Changing a nanobody's interface with a bacterial nucleotidyltransferase domain protein

Target sequence: MDKTGILLSGIGKVLDSHGNIEFAYLFGSYADGNAFPASDIDIAVYLSSGPAGLNDELVLHTMLSRELKCNNVDLIMINNTRNIILLEDIIKNGKVIYDKNSPLREQFELKVFHSAIDFKFQRKVFAGR

Starting nanobody sequence: EVQLVESGGGTVQPGGSLRLSCEVSGTGFRINFMGWDRQAPGKQRELVATISNFGRPNYADSVKGRFAISRDKDKNTVYLEMNNLKPEDTAVYYCDVRVVRDGEVGLTRSWGQGTQVTVSS

Modelled complex:
């Protein structure tokens, strides 16, 4: 198993043992193949229930940092994220690395794409294109 | 390529039982999740149950306590035991796996043609 395979296995192990993760993405330089050792490990997760609290993020980040033996994990709880352009980028350019509930993930992705189209259209109309 | 062979569907009366199975074969990938989705006429496909490569089961609320998922790692086979079946369980059931292909980072989804389960009085 190569270095990337070890990383992904470690992430998957943590997410599975957490028990409350529906799906997750790797994005940024590690997903693009442009990572170097100091690069942030960018991970987006979707929780099973409710809005994510600060404690949920801290617990998961600690679990990931411990398993991966590093402190350069950048974790996003996409249940809470309102930046539709960032969400679209994660979905389009990231890689699915955990997928407990594919129907839910696909439904979420469709909602994000529709919202991103609507947001971009409204911005063009406002600017008087 | 990922190959899926589903079996075990059919027609039963309410309160009856069925056992679905799905054997996964092929080369060039590793299995990450195995499970079952279902789709009733006019409804969206929904999760029924999954089991991770660590053996942890997960169920939709509507089937908890009535359905049981298991896997046989030696045969790459996933089973769904369905007990106390109800008319609302009537749907096409899809074996649904997530794999990582050799040399790739992300998971991809593969599913079968589906098997009909009909619960009618």
């Amino acid at each position: 198993m190569d270095k990337t395979g070890i990383l992904l296995s470690g992430i998957g192990k943590v997410l599975d043992s957490h028990g409350n993760i529906e799906f997750a993405y790797l994005f940024g330089s590690y997903a693009d193949g442009n990572a170097f050792p100091a690069s942030d490990i960018d991970i987006a997760v979707y929780l099973s229930s409710g809005p994510a609290g600060l404690n949920d993020e801290l617990v998961l980040h600690t679990m990931l940092s411990r398993e991966l033996k590093c402190n350069n994990v950048d974790l996003i709880m996409i249940n809470n994220t309102r930046n539709i352009i960032l969400l679209e980028d994660i979905i389009k350019n990231g890689k699915v690395i955990y997928d407990k509930n594919s129907p839910l993930r696909e439904q979420f992705e469709l909602k994000v794409f529709h919202s991103a189209i609507d947001f971009k259209f409204q911005r063009k109309v406002f600017a008087g294109r | 390529e990922v190959q899926l062979v589903e079996s075990g569907g059919g027609t039963v009366q309410p309160g009856g039982s069925l056992r679905l199975s799905c054997e996964v074969s092929g080369t060039g990938f590793r299995i990450n999740f195995m499970g079952w989705d279902r789709q009733a006429p006019g409804k969206q496909r929904e999760l029924v149950a999954t089991i991770s490569n660590f053996g942890r089961p997960n169920y939709a609320d509507s089937v908890k306590g009535r359905f049981a998922i298991s896997r046989d790692k030696d045969k790459n086979t996933v089973y769904l035991e369905m007990n106390n079946l109800k008319p609302e369980d009537t749907a096409v059931y899809y074996c649904d796996v997530r794999v990582v292909r050799d040399g790739e980072v992300g998971l991809t989804r593969s599913w079968g043609q589906g098997t009909q389960v009909t619960v009618s009085s």

The site on this nucleotidyltransferase domain protein centers on the strand from K95 to D99, the loop at K100 and N101, and the helix beginning at S102. Beside them lies an earlier helix carrying L8, G12, K13 and D16. The binder approaches with all three CDRs and part of its framework. Both chains are numbered sequentially, with no antibody numbering scheme.

All structures and effects described here are computed, and none is measured. Each variant is compared with the template, the best design up to that point, which at first is the starting sequence.

In the event of R109->M, affinity for the target is predicted to fall sharply. Binder R109, in CDR3, packs against target S102 and forms a salt bridge with E106. With methionine, no reliable bound structure emerges. Methionine is long and flexible but uncharged, so the missing salt bridge is a likely cause.

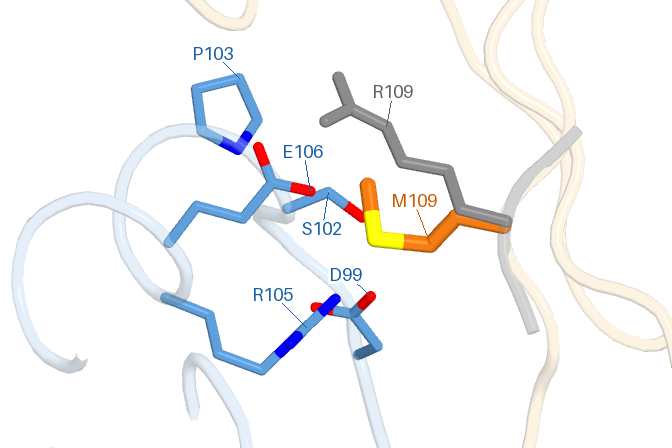
R109->M is overlaid on the template's pose near target S102 and E106, with the old side chain in gray, the new in orange and target residues in blue. Here and below, any dashes link polar atoms that lie close in one sampled model; some don't hold up in repeat predictions, and the text doesn't count them.

Predicted binding under L107->G is severely impaired. Binder L107, also in CDR3, makes a backbone-to-backbone hydrogen bond with target V96 and lies against V96, I97, Y98 and D99. The glycine variant cannot be placed on the target with confidence. Glycine retains the bonding backbone atoms, but it removes the hydrophobic side chain and probably loosens the loop.

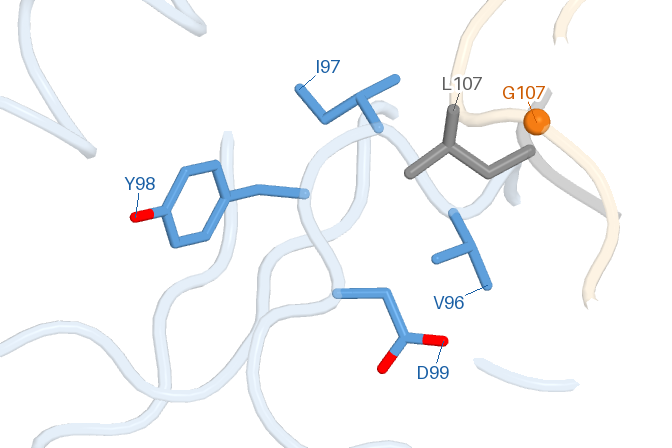
L107->G is overlaid on the template's pose beside target V96 through D99.

If R109->S were made, binding would probably be badly compromised. The modelled complex becomes uncertain. Serine is polar, but it is neutral and presumably too short to replace the binder arginine's link to target E106.

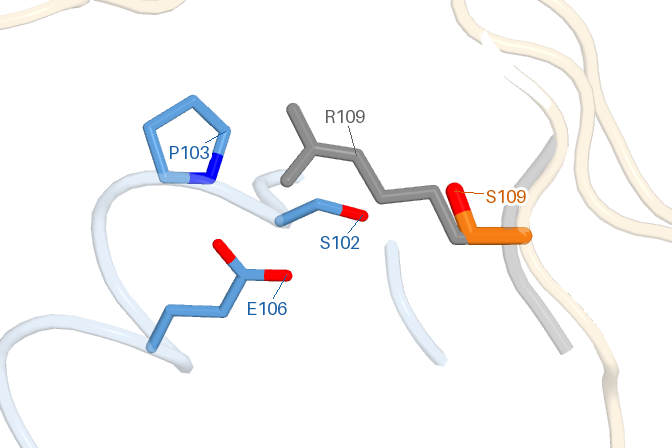
R109->S is overlaid on the template's pose near target S102, P103 and E106.

The R109->H variant is dropped, as it is predicted to bind far worse. It too lacks a dependable pose. Histidine is shorter than arginine and mostly uncharged at neutral pH. Together, the replacements at this binder position suggest that target E106 needs a positive partner with a long reach.

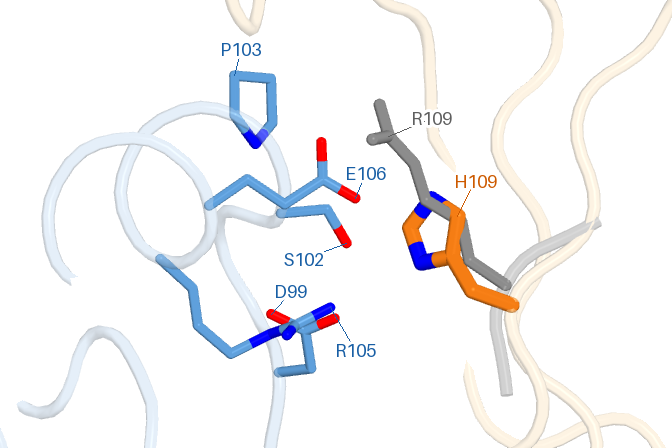
R109->H is overlaid on the template's pose near target S102 and E106.

With L107->Y, affinity is expected to decrease greatly. The binder leucine's fit along target V96 to D99 gives way to an unresolved binding arrangement. Tyrosine offers plenty of surface, but its rigid ring may not fit where the backbones meet. Since glycine also fares poorly, leucine's particular size and shape appear to matter.

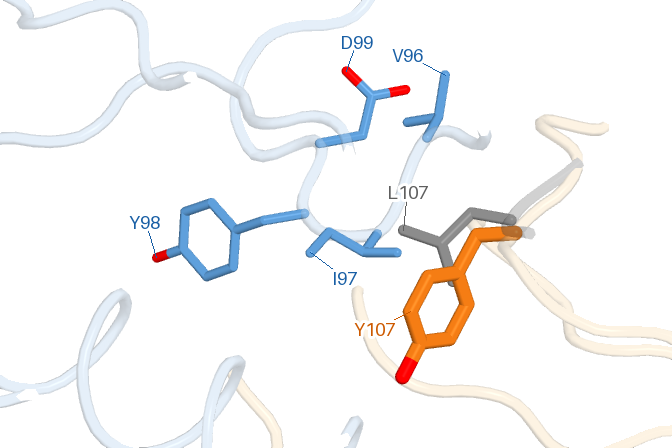
L107->Y is overlaid on the template's pose beside target V96 through D99.

Under D96->T, modelled binding is heavily impaired. Binder D96, at the base of CDR3, only grazes target S102, yet the threonine variant has no trustworthy pose. So light a contact does not explain the loss. The aspartate may help to organize the binder's own loop.

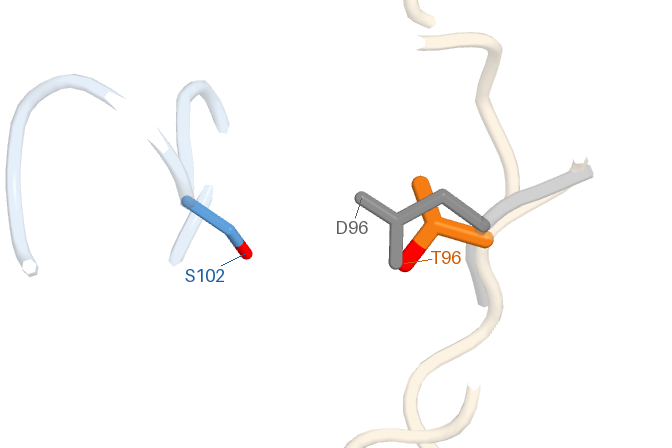
D96->T is overlaid on the template's pose near target S102.

If F33->E were made, binding would probably be much weaker. Binder F33, in CDR1, rests on target Y98, D99 and K100, whereas glutamate leaves the docking uncertain. The change exchanges an aromatic face for a negative charge, which is likely costly to bury, especially near target D99.

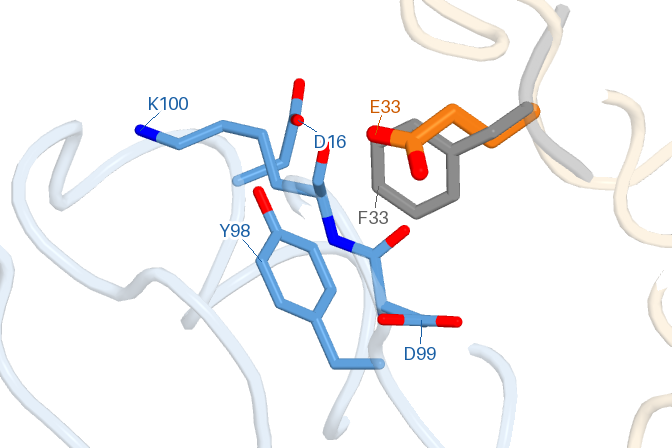
F33->E is overlaid on the template's pose near target Y98, D99 and K100.

The F33->D variant is set aside, with far poorer predicted binding. Again no convincing complex forms in the model. Aspartate has glutamate's charge and even less packing surface, and the nearby target K100 evidently does not compensate for either acid.

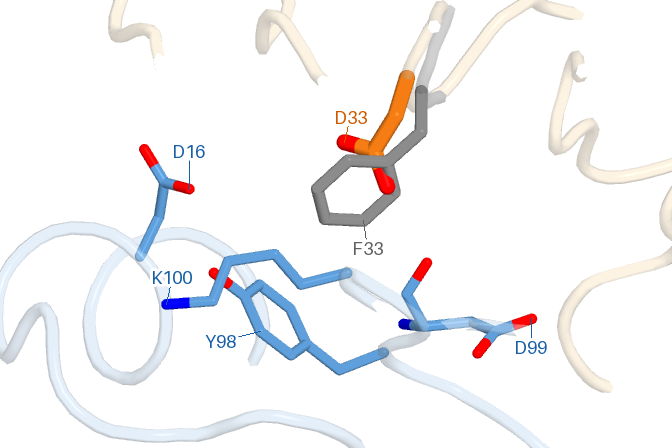
F33->D is overlaid on the template's pose near target Y98, D99 and K100.

In the event of L107->D, affinity will probably decrease steeply. The binder's position on the target is no longer well defined. Aspartate branches like leucine, but would put a charge against the largely hydrophobic stretch of target V96, I97 and Y98, close to acidic D99. This position seems to require both the shape and the nonpolar character of leucine.

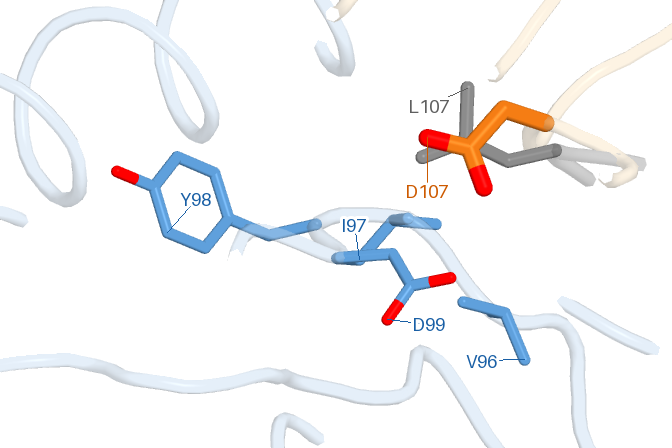
L107->D is overlaid on the template's pose beside target V96 through D99.

Computed binding under F33->Y is greatly impaired. Although tyrosine adds only a hydroxyl, the binder ring's packing on target Y98 to K100 is replaced by an unreliable pose. There may be no room for the hydroxyl, or no partner to bond with it. An aromatic ring alone is apparently insufficient.

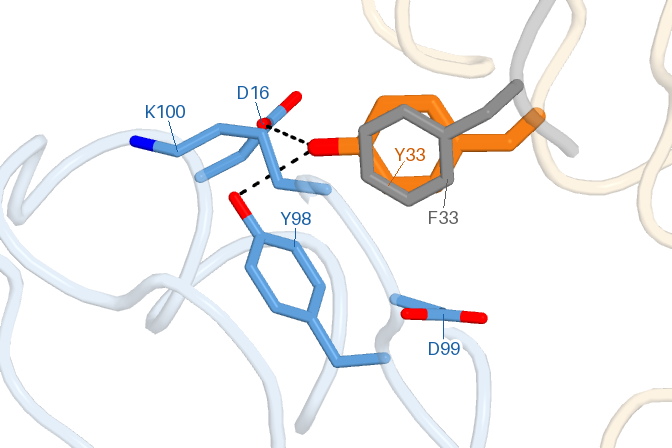
F33->Y is shown with target D16, Y98, D99 and K100.

If G106->M were made, binding would probably be compromised. Binder G106, in CDR3, just brushes target K95 and V96, while methionine packs against both. The added contact therefore does not account for the result. Glycine can adopt backbone angles that other residues find costly, and the loop may need that freedom next to binder L107.

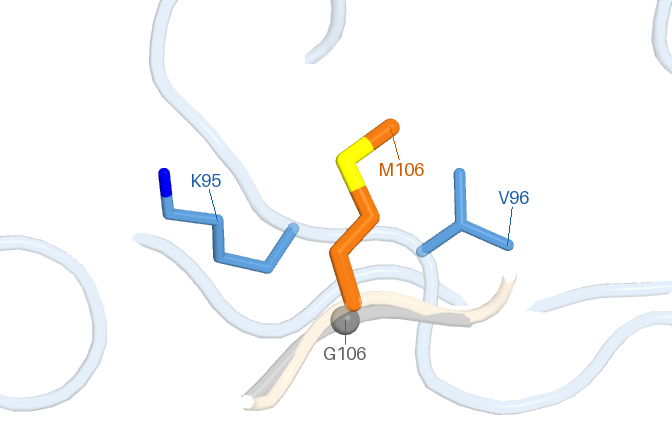
G106->M is shown with target K95 and V96.

The G106->R variant is discarded, being predicted to bind much worse. Unlike the methionine variant, it yields no credible pose. Arginine would impose a similar backbone restriction and also bring a positive charge near target K95, which may explain the larger penalty.

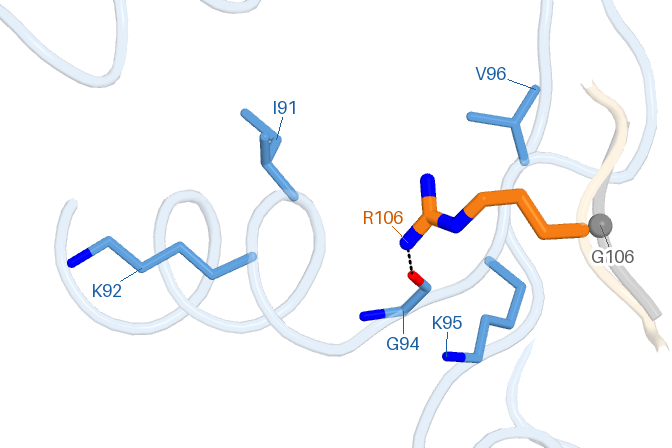
G106->R is shown with target K92, K95 and V96.

With V105->I, affinity for the target is expected to increase. Binder V105, in CDR3, packs against target L8 and K95. Isoleucine keeps these contacts and also reaches T4. It preserves valine's branching near the backbone while adding one carbon, which plausibly fills this hydrophobic patch more completely. The variant becomes the template, and I105 is carried forward.

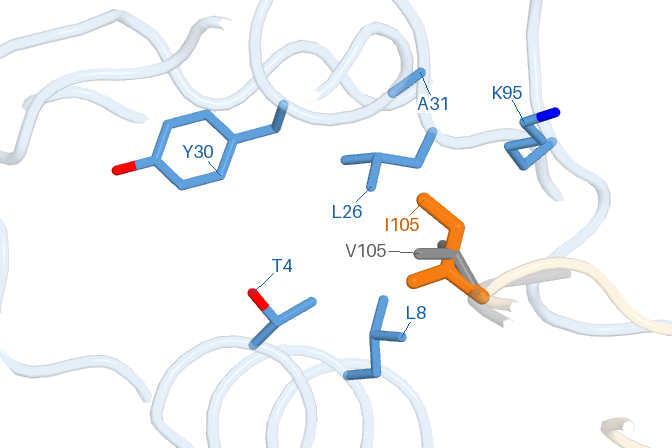
V105->I is shown with target T4, L8 and K95.

Predicted binding under V100->F is impaired. Binder V100, in CDR3, has no consistent contact with the target, whereas phenylalanine packs on target L8 and I97. These new contacts leave the decline unexplained. One possibility is that the ring crowds the loop, since binder I105 already touches the same L8. Valine is retained.

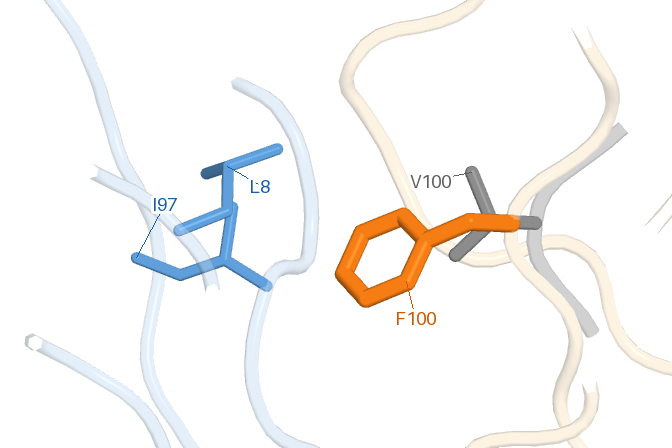
V100->F is shown with target L8 and I97.

If F33->H were made, binding would probably weaken. Binder H33 still packs on target Y98, but loses phenylalanine's contacts with D99 and K100. The smaller, more polar ring seems to cover the site incompletely. Along with the acids and tyrosine, it points to a preference for a nonpolar ring of phenylalanine's size, so F33 stays.

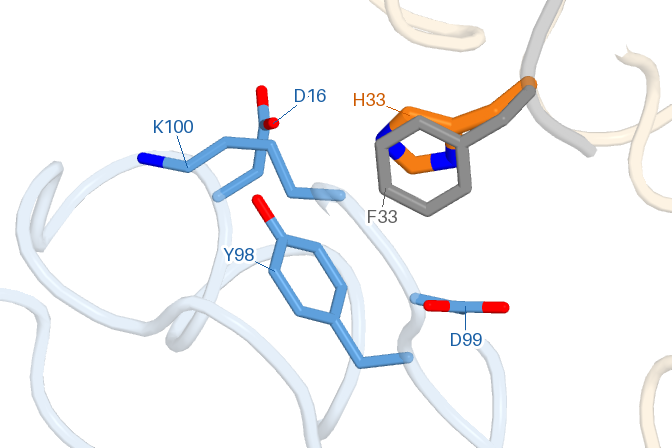
F33->H is shown with target Y98, D99 and K100.

The S52->D variant is rejected, with far weaker binding predicted. Binder S52, in CDR2, forms a hydrogen bond with target D16, and the aspartate variant cannot be confidently docked. The change replaces a hydrogen bond donor with a carboxylate facing another carboxylate, so repulsion is the likely explanation.

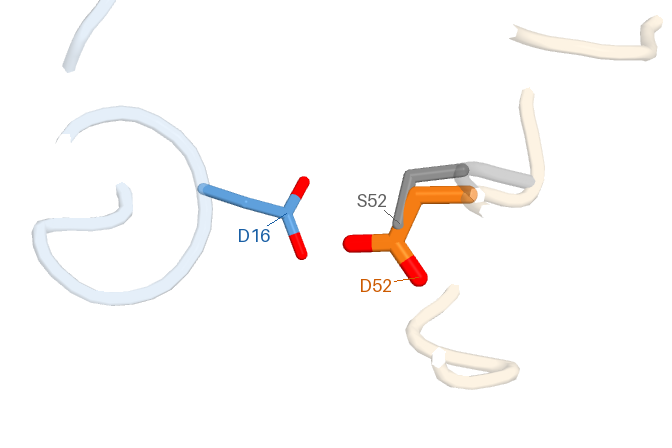
S52->D is overlaid on the template's pose near target D16.

In the event of N58->H, affinity will probably increase. Binder N58, in CDR2, packs on target K100. Histidine maintains that contact, and binder T50 now packs on K100 as well. The flat ring may offer a better surface for the lysine's hydrocarbon stem and help settle it against T50. This variant becomes the template.

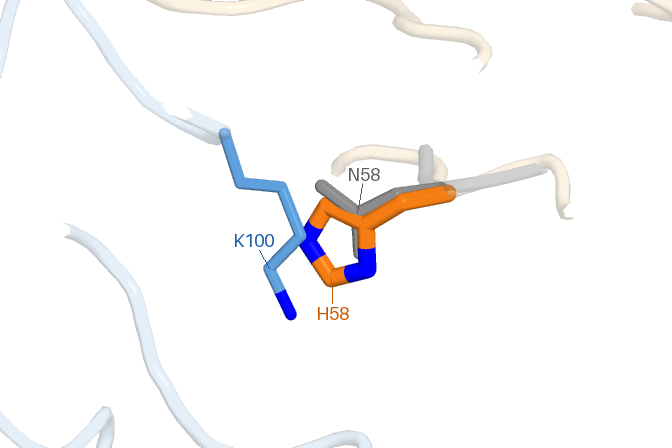
N58->H is shown with target K100.

The best design overall is N58->H + V105->I, which is predicted to bind far better than the starting nanobody and has a confidently modelled interface.

Final nanobody sequence: EVQLVESGGGTVQPGGSLRLSCEVSGTGFRINFMGWDRQAPGKQRELVATISNFGRPHYADSVKGRFAISRDKDKNTVYLEMNNLKPEDTAVYYCDVRVVRDGEIGLTRSWGQGTQVTVSS

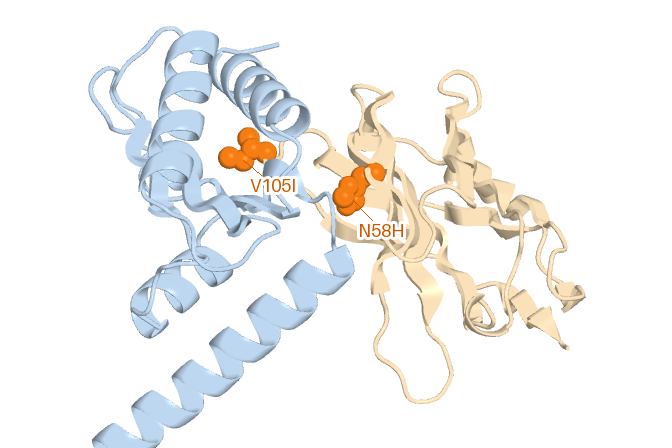
The whole final complex is shown with the target in pale blue, the binder in pale orange, and the side chains changed by N58->H + V105->I as orange spheres.

In this complex, binder I105 packs on target L8 and K95, but its contact with T4 does not persist, so that contact is a tentative explanation for the gain. Binder R56 now forms a salt bridge with target D16, and binder R45 has a backbone hydrogen bond with target Q107. Neither difference can be assigned to one change.

For this target, the predictions favor a closely fitted nonpolar center bordered by complementary polar groups. Along the target's strand, they favor binder L107 against V96 to D99 and binder F33 against Y98 to K100, with glycine retained at binder position 106. Target E106 is best met by the long, positive R109, and target D16 by the small hydrogen bond donor S52. Binder D96 is worth keeping despite its slight contact. Binder R98, which bonds with target D99, K100 and S102, and binder F54, which packs on target G12, K13 and D16, also carry the modelled interface, although their importance is untested.

The favored refinements are modest: isoleucine at binder position 105 against target L8, and histidine at 58 against target K100. The predictions argue against acids at binder positions 33, 52 and 107, against removing the charge at 109, and against other rings at 33. They also disfavor added bulk at 100, 106 and 107, even where a larger side chain touches more of the target.